# Editing an antibody against a Methanosarcinales nucleotidyltransferase domain

This site asks a binder to cover hydrophobic side chains while also satisfying the lysine, arginine, glutamate and exposed backbone among them. It lies across helices, strands and loops of a polymerase beta nucleotidyltransferase domain-containing protein from Methanosarcinales. The structures and binding changes described here are computed predictions, not experimental observations.

Target sequence: MDETPTTLDEIAGKIVNTIHPEKIIIFGSPAYSEPTEKSDIGILVIMETAKREIERIVVVNKLIREHRKKIDFNILVKTPAEVKHRLEICDPVISETISIGKVLARRKITHKTTKPLIT

Starting antibody Fv: VH: EVQLVESGGGLVQPGGSLRLSCAASGFTFISDDIHWVRQAPGKGLEWVASIDPYLGFTSYADSVKGRFTISADTSKNTAYLQMNSLRAEDTAVYYCARLVQLGVLDEVFAYWGQGTLVTVSS VL: DIQMTQSPSSLSASVGDRVTITCRASQSAFLTVAWYQQKPGKAPKLLIYSSTKLQSGVPSRFSGSRSGTDFTLTISSLQPEDFATYYCQQSNDMTSTFGQGTKVEIK

Folding the sequences together gives this model.
């Protein structure tokens, strides 16, 4: 039985609930052919932020530390403007991520009102 | 109730242009991707283009890249497909469809319009 | 680029028959498949999502299964309203791929 969806749902929840990204995309080379020793699973987090890229990556790595013990994740954290620019110049990593990556989570547009269900 | 209504189809000569509209109701347009999917007479479904209206990302099938432009006007809750340099092989019913996430890693076309016919003929 | 190869392209069956349609993906990573029914002159209708899950309002005679890169739609007892064309589909970020379709005709 494949447990990958349950693990990915936990990862998405930790990231979404802490840093509220616009979109999370998962991609990986080993799942499309025979795995290699260098094949990894990648996560692209798209979010608005003023932080430097290394600072963004450190935050995400801390959030998923428990999962990183089992799976070697390559983490990218880009702003929407950075993704748009990378697509315009045909960046091979970002272009591949859009072409064969899967959406793990996306920000939902909701009303500003939240009410507790039980108080 | 979620609805998508396409309009703007018709007869056009090769090399001509046409703009399709997809008017949405019953949901906030910006929250999900909008896609165009076409079906030539007697043929299967072919994905054509998509837009993420919130992030402004677009994507196109190779068969239409450079000729078709997808856009959205979120204030009018409407997506558009501008089709230029039309060819006979572009003759099809054009559907707009809303891609929604129903499960982990599972994005599907849960909502479709009824389609609009584009005929490219001399 | 993920390709979805659907078979058969058409089949003939009688009411009450068990019908099986197969879709093969060129790659298997993180893959889920949806199945759609389309009747002439109508938009496609979602039947199955996440490869095996039945959409609300769809009769239980429809089921989906997966074995590796092979995805199967099964109709356990074909009904008159089930004569239609069926498509498999998968999505990546910003792109989607459909199988070629399977026309189910009355024998």
């Amino acid at each position: 039985m494949d447990e990958t969806p349950t693990t990915l749902d936990e990862i998405a929840g930790k990231i979404v609930n802490t840093i509220h990204p616009e979109k999370i995309i998962i991609f990986g080379s080993p799942a499309y052919s025979e795995p290699t020793e260098k094949s990894d699973i990648g996560i692209l987090v798209i979010m608005e932020t003023a932080k430097r890229e290394i600072e963004r990556i450190v935050v995400v790595n801390k959030l998923i530390r428990e999962h990183r013990k089992k799976i070697d994740f390559n983490i990218l954290v880009k702003t929407p403007a950075e993704v748009k620019h990378r697509l315009e110049i045909c960046d091979p990593v970002i272009s591949e991520t859009i072409s064969i990556g899967k959406v793990l989570a996306r920000r939902k547009i909701t009303h500003k009102t939240t009410k507790p269900l039980i108080t | 109730e979620v609805q998508l209504v396409e309009s703007g189809g018709g007869l056009v000569q090769p090399g001509g242009s046409l703009r399709l509209s997809c008017a949405a109701s019953g949901f906030t347009f910006i929250s999900d991707d909008i896609h165009w999917v076409r079906q030539a007479p007697g043929k299967g479904l072919e994905w054509v283009a998509s837009i993420d209206p919130y992030l402004g990302f677009t994507s196109y099938a190779d068969s239409v890249k450079g000729r078709f432009t997808i856009s959205a006007d979120t204030s009018k809750n409407t997506a558009y497909l501008q089709m230029n340099s039309l060819r006979a092989e572009d003759t099809a019913v054009y559907y707009c469809a809303r891609l929604v996430q129903l499960g982990v890693l599972d994005e599907v076309f849960a909502y479709w319009g009824q389609g609009t016919l584009v005929t490219v003929s001399s | 680029d993920i390709q979805m190869t659907q078979s058969p392209s058409s089949l003939s069956a009688s009411v009450g028959d068990r019908v099986t349609i197969t879709c093969r993906a060129s790659q298997s990573a993180f893959l889920t498949v949806a199945w759609y029914q389309q009747k002439p002159g109508k938009a496609p209708k979602l039947l199955i999502y996440s490869s095996t899950k039945l959409q609300s309002g769809v009769p239980s005679r429809f089921s989906g299964s997966r074995s590796g890169t092979d995805f199967t739609l099964t109709i356990s007892s074909l009904q008159p309203e089930d004569f239609a064309t069926y498509y498999c589909q998968q999505s990546n970020d910003m792109t989607s791929t459909f199988g070629q379709g399977t026309k189910v005709e009355i024998k």

Numbering is sequential along each chain. Antibody residues are marked heavy or light, and unmarked residues belong to the target.

At the start, heavy D33 and heavy E107 pair with target R106, while heavy D52 and light D93 pair with target K23. Heavy F57 and light F30 cover separate hydrophobic patches, and light CDR3 hydrogen-bonds to the target backbone. Each step edits the running best and is compared with it.

## Step 1: heavy F57G/light F30E

With heavy F57G/light F30E, predicted affinity is much lower, and the model cannot place the antibody reliably. Heavy F57 in CDR2 rests against target V83 and K84, while light F30 in CDR1 covers T4, L8, I26, F27 and I41. Glycine removes one ring, and glutamate replaces the other with a charge facing mostly nonpolar surface. Either could explain the loss.

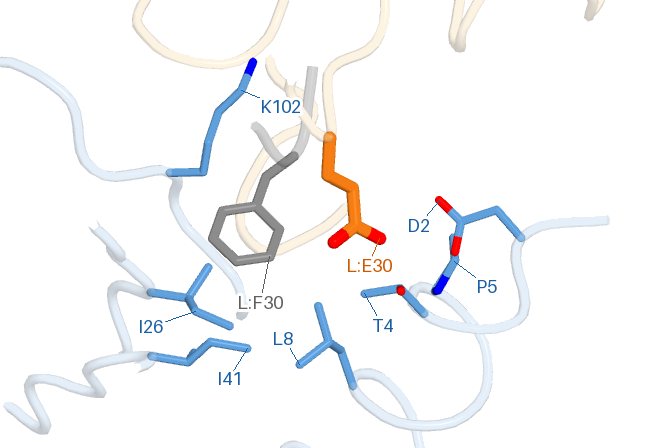
Light F30E overlaid on the earlier pose near target L8, I26 and I41, with the old side chain gray, the new one orange and target residues blue. Here and below, any dashes link polar atoms that lie close in one sampled model; the text counts only contacts that most of the models share.

## Step 2: heavy D33E

Heavy D33E leaves predicted affinity about the same and is not kept. The longer CDR1 acid retains the salt bridge to target R106 and also reaches K23, while heavy D52 gains a bridge to R106. Extra charge pairs apparently add little here, perhaps because they cost as much in desolvation as they return.

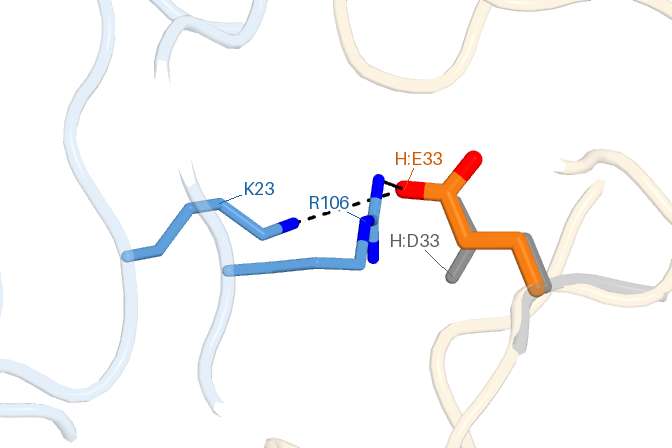
Heavy D33E with target K23 and R106.

## Step 3: light S28F/N92F

The light S28F/N92F variant is predicted to bind far more weakly, with no dependable pose. Light S28 has no lasting target contact, but light N92 in CDR3 lies against target S99 and I100 and hydrogen-bonds to the I100 backbone. A phenyl ring cannot make that bond and may crowd the site, although the paired edits leave the cause open.

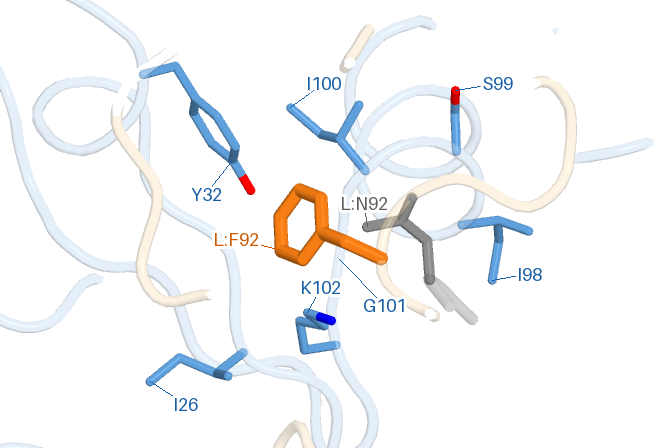
Light N92F superimposed on the earlier pose beside target S99, I100 and G101.

## Step 4: heavy Y54R/L55V

Predicted affinity falls sharply with heavy Y54R/L55V, and the binding geometry becomes uncertain. In CDR2, heavy Y54 hydrogen-bonds to target E22 and touches I109, while heavy L55 fits against E22, K23 and P80. Arginine could pair with E22 but brings positive charge near several target bases, and the shorter valine may leave a gap.

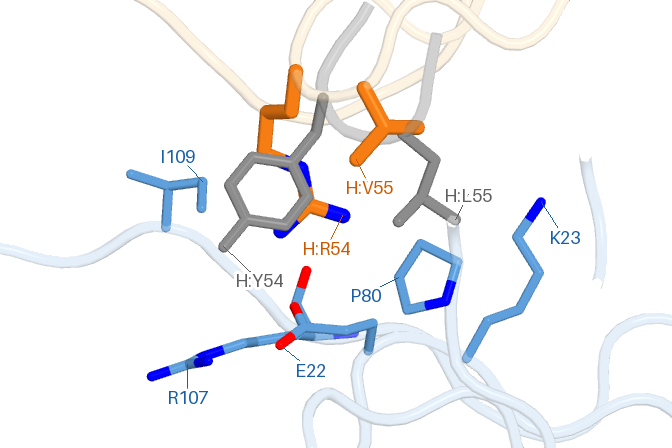
Heavy Y54R/L55V overlaid on the earlier pose near target E22, K23, P80 and I109.

## Step 5: heavy D52Q/light F30I

Heavy D52Q/light F30I is also predicted to bind much more weakly and yields no trustworthy pose. Glutamine removes the charge that heavy CDR2 offers target K23. Isoleucine keeps light position 30 hydrophobic but may cover the L8, I26 and I41 patch less well than a flat ring. The two effects cannot be separated.

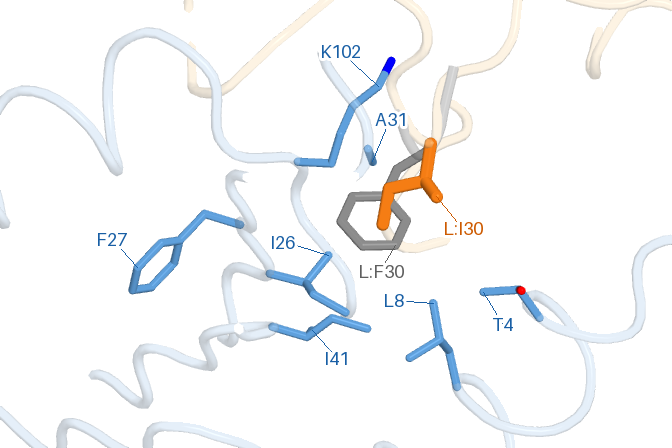
Light F30I placed on the earlier pose among target L8, I26, F27 and I41.

## Step 6: light N92L

Light N92L alone makes predicted affinity much lower and leaves the pose unresolved. Leucine is only a little larger than asparagine, but it has no polar group for the backbone of target I100. Despite the neighboring isoleucine, this spot seems to favor a compact polar side chain.

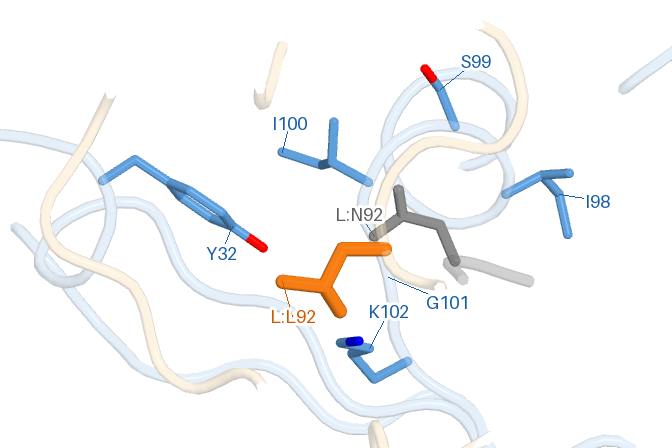
Light N92L overlaid on the earlier pose next to target S99 and I100.

## Step 7: light N92Y

With light N92Y, the antibody is predicted to bind far more weakly, again without a reliable placement. Tyrosine can hydrogen-bond, but its hydroxyl sits beyond a ring, well past the reach of the original amide. All three replacements add nonpolar bulk, which suggests that the space beside target S99 and I100 suits it poorly.

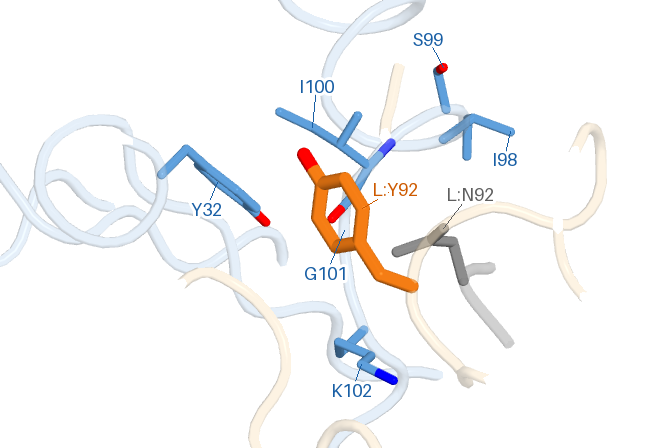
Light N92Y superimposed on the earlier pose near target I98, S99 and I100.

## Step 8: heavy D52N

Predicted affinity is much lower for heavy D52N, and no convincing pose emerges. Asparagine nearly matches aspartate in shape but cannot form the salt bridge to target K23. This single edit points to a need for negative charge here, which would also fit the result with heavy D52Q.

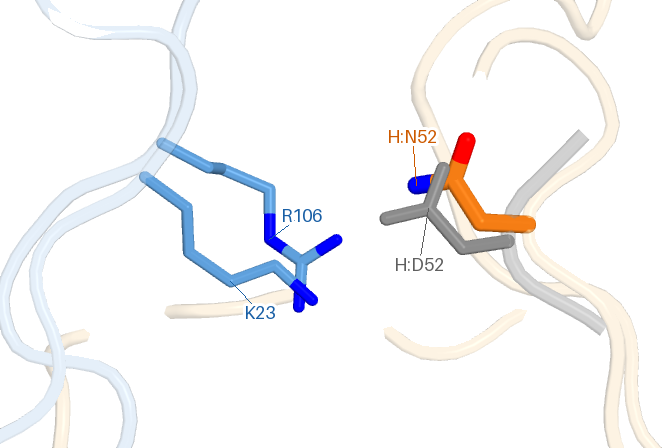
Heavy D52N overlaid on the earlier pose with target K23 and R106.

## Step 9: light D93N

The light D93N variant is predicted to bind more tightly and becomes the running best. In light CDR3, the salt bridge to target K23 turns into a hydrogen bond, while packing against I25, I98 and V103 and the backbone bond to G101 persist. The amide also bonds to the I98 backbone.

A neutral donor probably suits these hydrophobic surroundings better than a carboxylate, especially with heavy D52 available to pair with K23. The pose shifts too, bringing heavy F57 onto target L87 and I98, and heavy V104 onto L8.

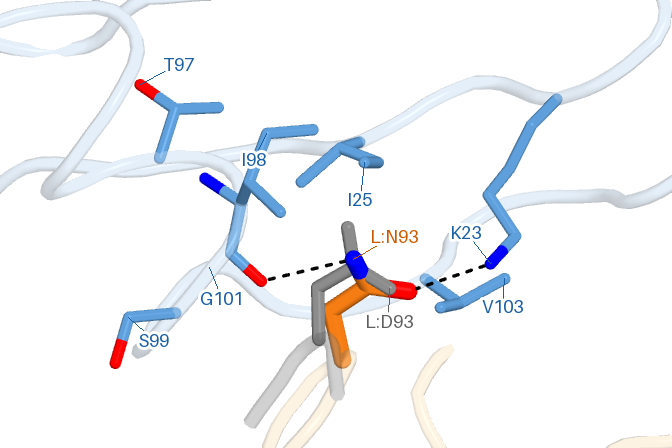
Light D93N with target K23, I25, I98, G101 and V103.

## Step 10: heavy Y54F/light T32Y

Heavy Y54F/light T32Y makes no appreciable difference to predicted affinity and is set aside. Heavy F54 lacks the hydrogen bond to target E22 but packs against E22 and R107. Light Y32 reaches P5 from CDR1, where threonine has no regular contact. Either the hydroxyl at heavy position 54 matters little, or the added packing offsets its loss.

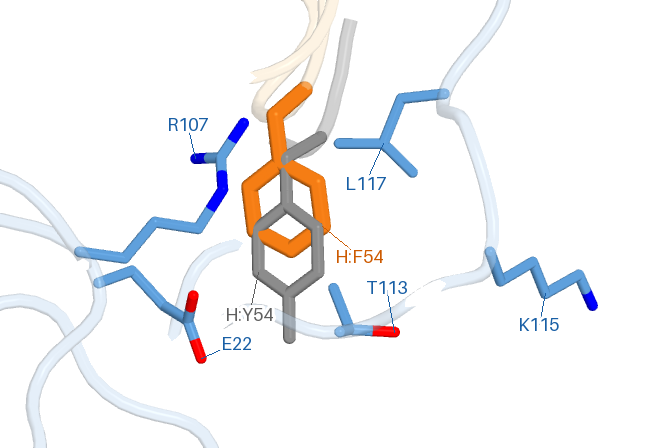
Heavy Y54F beside target E22 and R107.

## Step 11: heavy S31N/Y54M

Predicted affinity is higher with heavy S31N/Y54M, and both edits join the running best. Heavy S31 only grazes the target, whereas heavy N31 lies against K108 and I109 and hydrogen-bonds to the I109 backbone. Heavy M54 gives up the bond to E22 but contacts E22, R107 and I109.

Heavy D32 also gains a salt bridge to target K108, while light M94 loses a backbone bond to S99. A closer fit to the target loop from R107 to I109 plausibly explains the gain, though neither edit is tested alone.

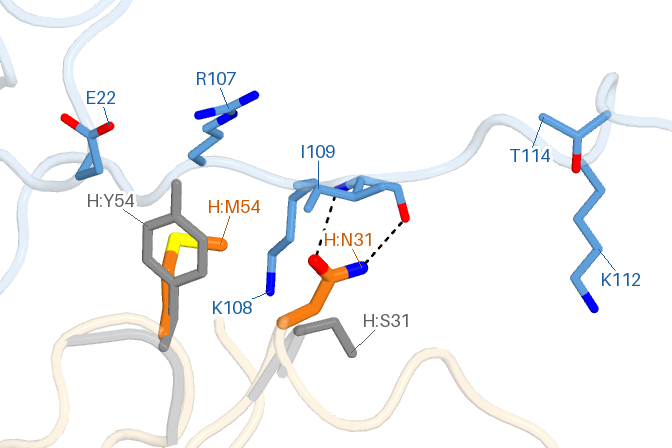
Heavy S31N/Y54M with target E22, R107, K108 and I109.

## Step 12: heavy I30D/D33N

Heavy I30D/D33N is predicted to bind about as tightly as the running best and is not carried forward. Heavy D30 makes fuller contact with target I109, but heavy N33 loses the R106 salt bridge and only skims K23 and R106. Heavy M54 slips off E22 and R107, while light M94 recovers its bond to S99. These changes may cancel, and the charge at heavy position 33 appears dispensable in this setting.

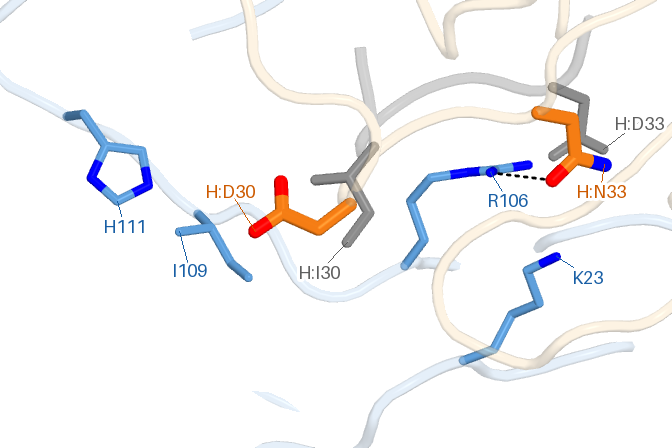
Heavy I30D/D33N near target K23, R106 and I109.

## Step 13: heavy T28I/M54Y

Predicted affinity holds roughly level with heavy T28I/M54Y, so the running best stands. Heavy I28 meets target T110, where threonine only brushes I109. The restored tyrosine keeps I109 but exchanges E22 and R107 for P116 and L117, including a backbone bond to L117. Heavy L55 loses contact with I46. Reaching toward the target's C-terminus brings no evident net benefit.

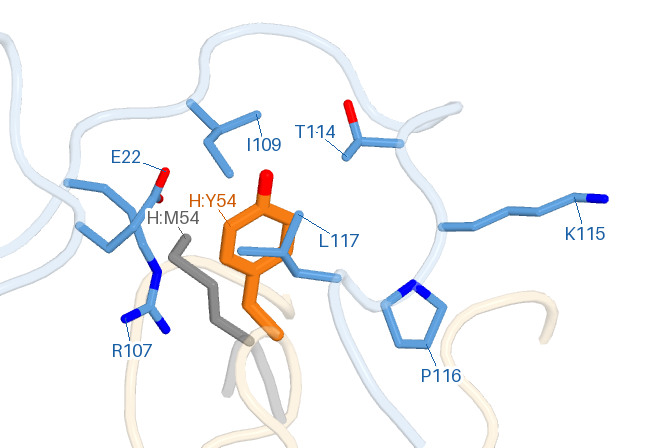
Heavy M54Y with target E22, I109, P116 and L117.

## Step 14: heavy D32F/L55M

The heavy D32F/L55M variant is predicted to bind much more weakly, and its placement is uncertain. Phenylalanine removes the CDR1 salt bridge to target K108. Methionine replaces a branched leucine fitted against E22, K23, I46 and P80 with a longer, more flexible chain. The lost charge, the altered shape or both could be responsible.

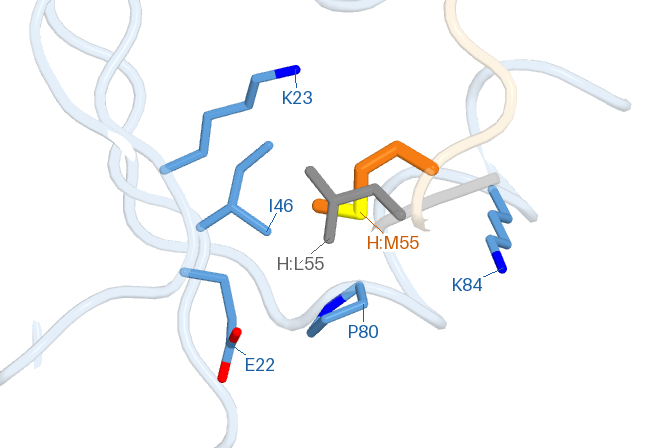
Heavy L55M near target E22, K23, I46 and P80.

## Step 15: heavy D33N/L99Q

With heavy D33N/L99Q, the antibody is predicted to bind more tightly, and both edits are kept. Heavy N33 hydrogen-bonds to target R106 in place of the salt bridge. Heavy position 99, in CDR3, has no persistent target contact as either leucine or glutamine, so any effect is probably indirect.

The heavy N31 backbone gains a bond to R106, and light M94 regains its bond to S99. Hydrogen bonds disappear from heavy Q101 to L104, light Q90 to K102 and light N92 to I100, so that last bond alone is unlikely to explain the preference for light N92. These contacts do not clearly account for the gain, and heavy D33N paired with heavy I30D gives none.

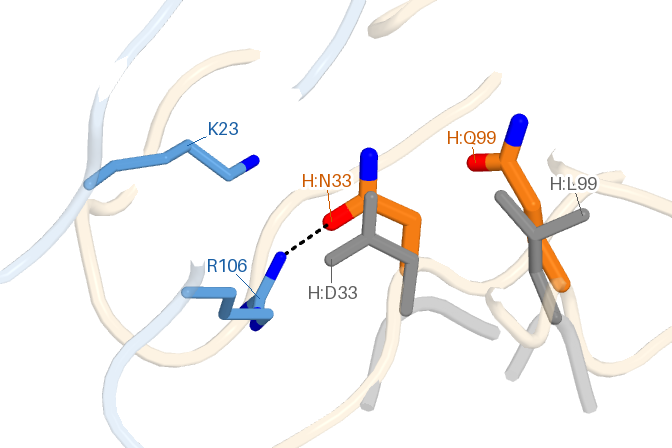
Heavy D33N/L99Q with target K23 and R106.

## The resulting design

The best design overall carries heavy S31N/D33N/Y54M/L99Q and light D93N. Its predicted affinity is far higher than that of the start, and its interface is modelled with confidence.

Final sequence: VH: EVQLVESGGGLVQPGGSLRLSCAASGFTFINDNIHWVRQAPGKGLEWVASIDPMLGFTSYADSVKGRFTISADTSKNTAYLQMNSLRAEDTAVYYCARQVQLGVLDEVFAYWGQGTLVTVSS VL: DIQMTQSPSSLSASVGDRVTITCRASQSAFLTVAWYQQKPGKAPKLLIYSSTKLQSGVPSRFSGSRSGTDFTLTISSLQPEDFATYYCQQSNNMTSTFGQGTKVEIK

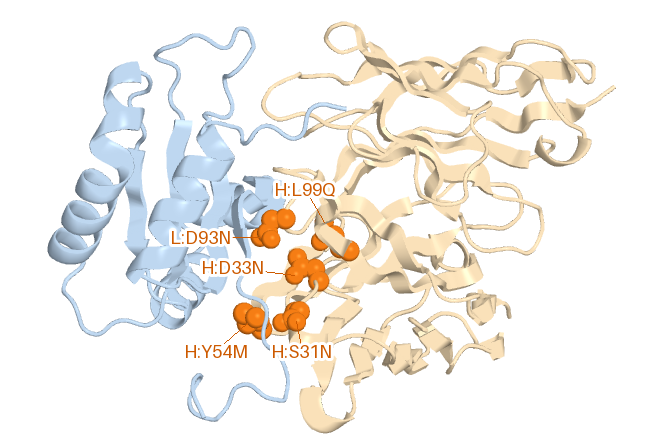
The whole final complex, with the target pale blue, the antibody pale orange and side chains that differ from the start as orange spheres.

## What this target wants

The predictions favor an acid at heavy position 52, facing target K23 and R106, with neutral amides nearby. Light N93 bonds to K23 and the I98 backbone, and light N92 fits against I100. Heavy N31 and heavy N33 engage the stretch from R106 to I109, although their support comes from paired edits.

Hydrophobic coverage comes from light F30 on I26 and I41, heavy L105 on L8 and L104, heavy L55 on I46 and P80, and heavy F57 on V83, L87 and I98. These are sensible to retain, but none is tested alone. Heavy position 54 accommodates methionine, phenylalanine or tyrosine in the combinations tried.

The predictions argue most clearly against neutralizing heavy D52 or putting nonpolar bulk at light position 92, and less directly against replacing heavy D32. They give little reason to add salt bridges for their own sake, since the value of a charge here depends on what surrounds it.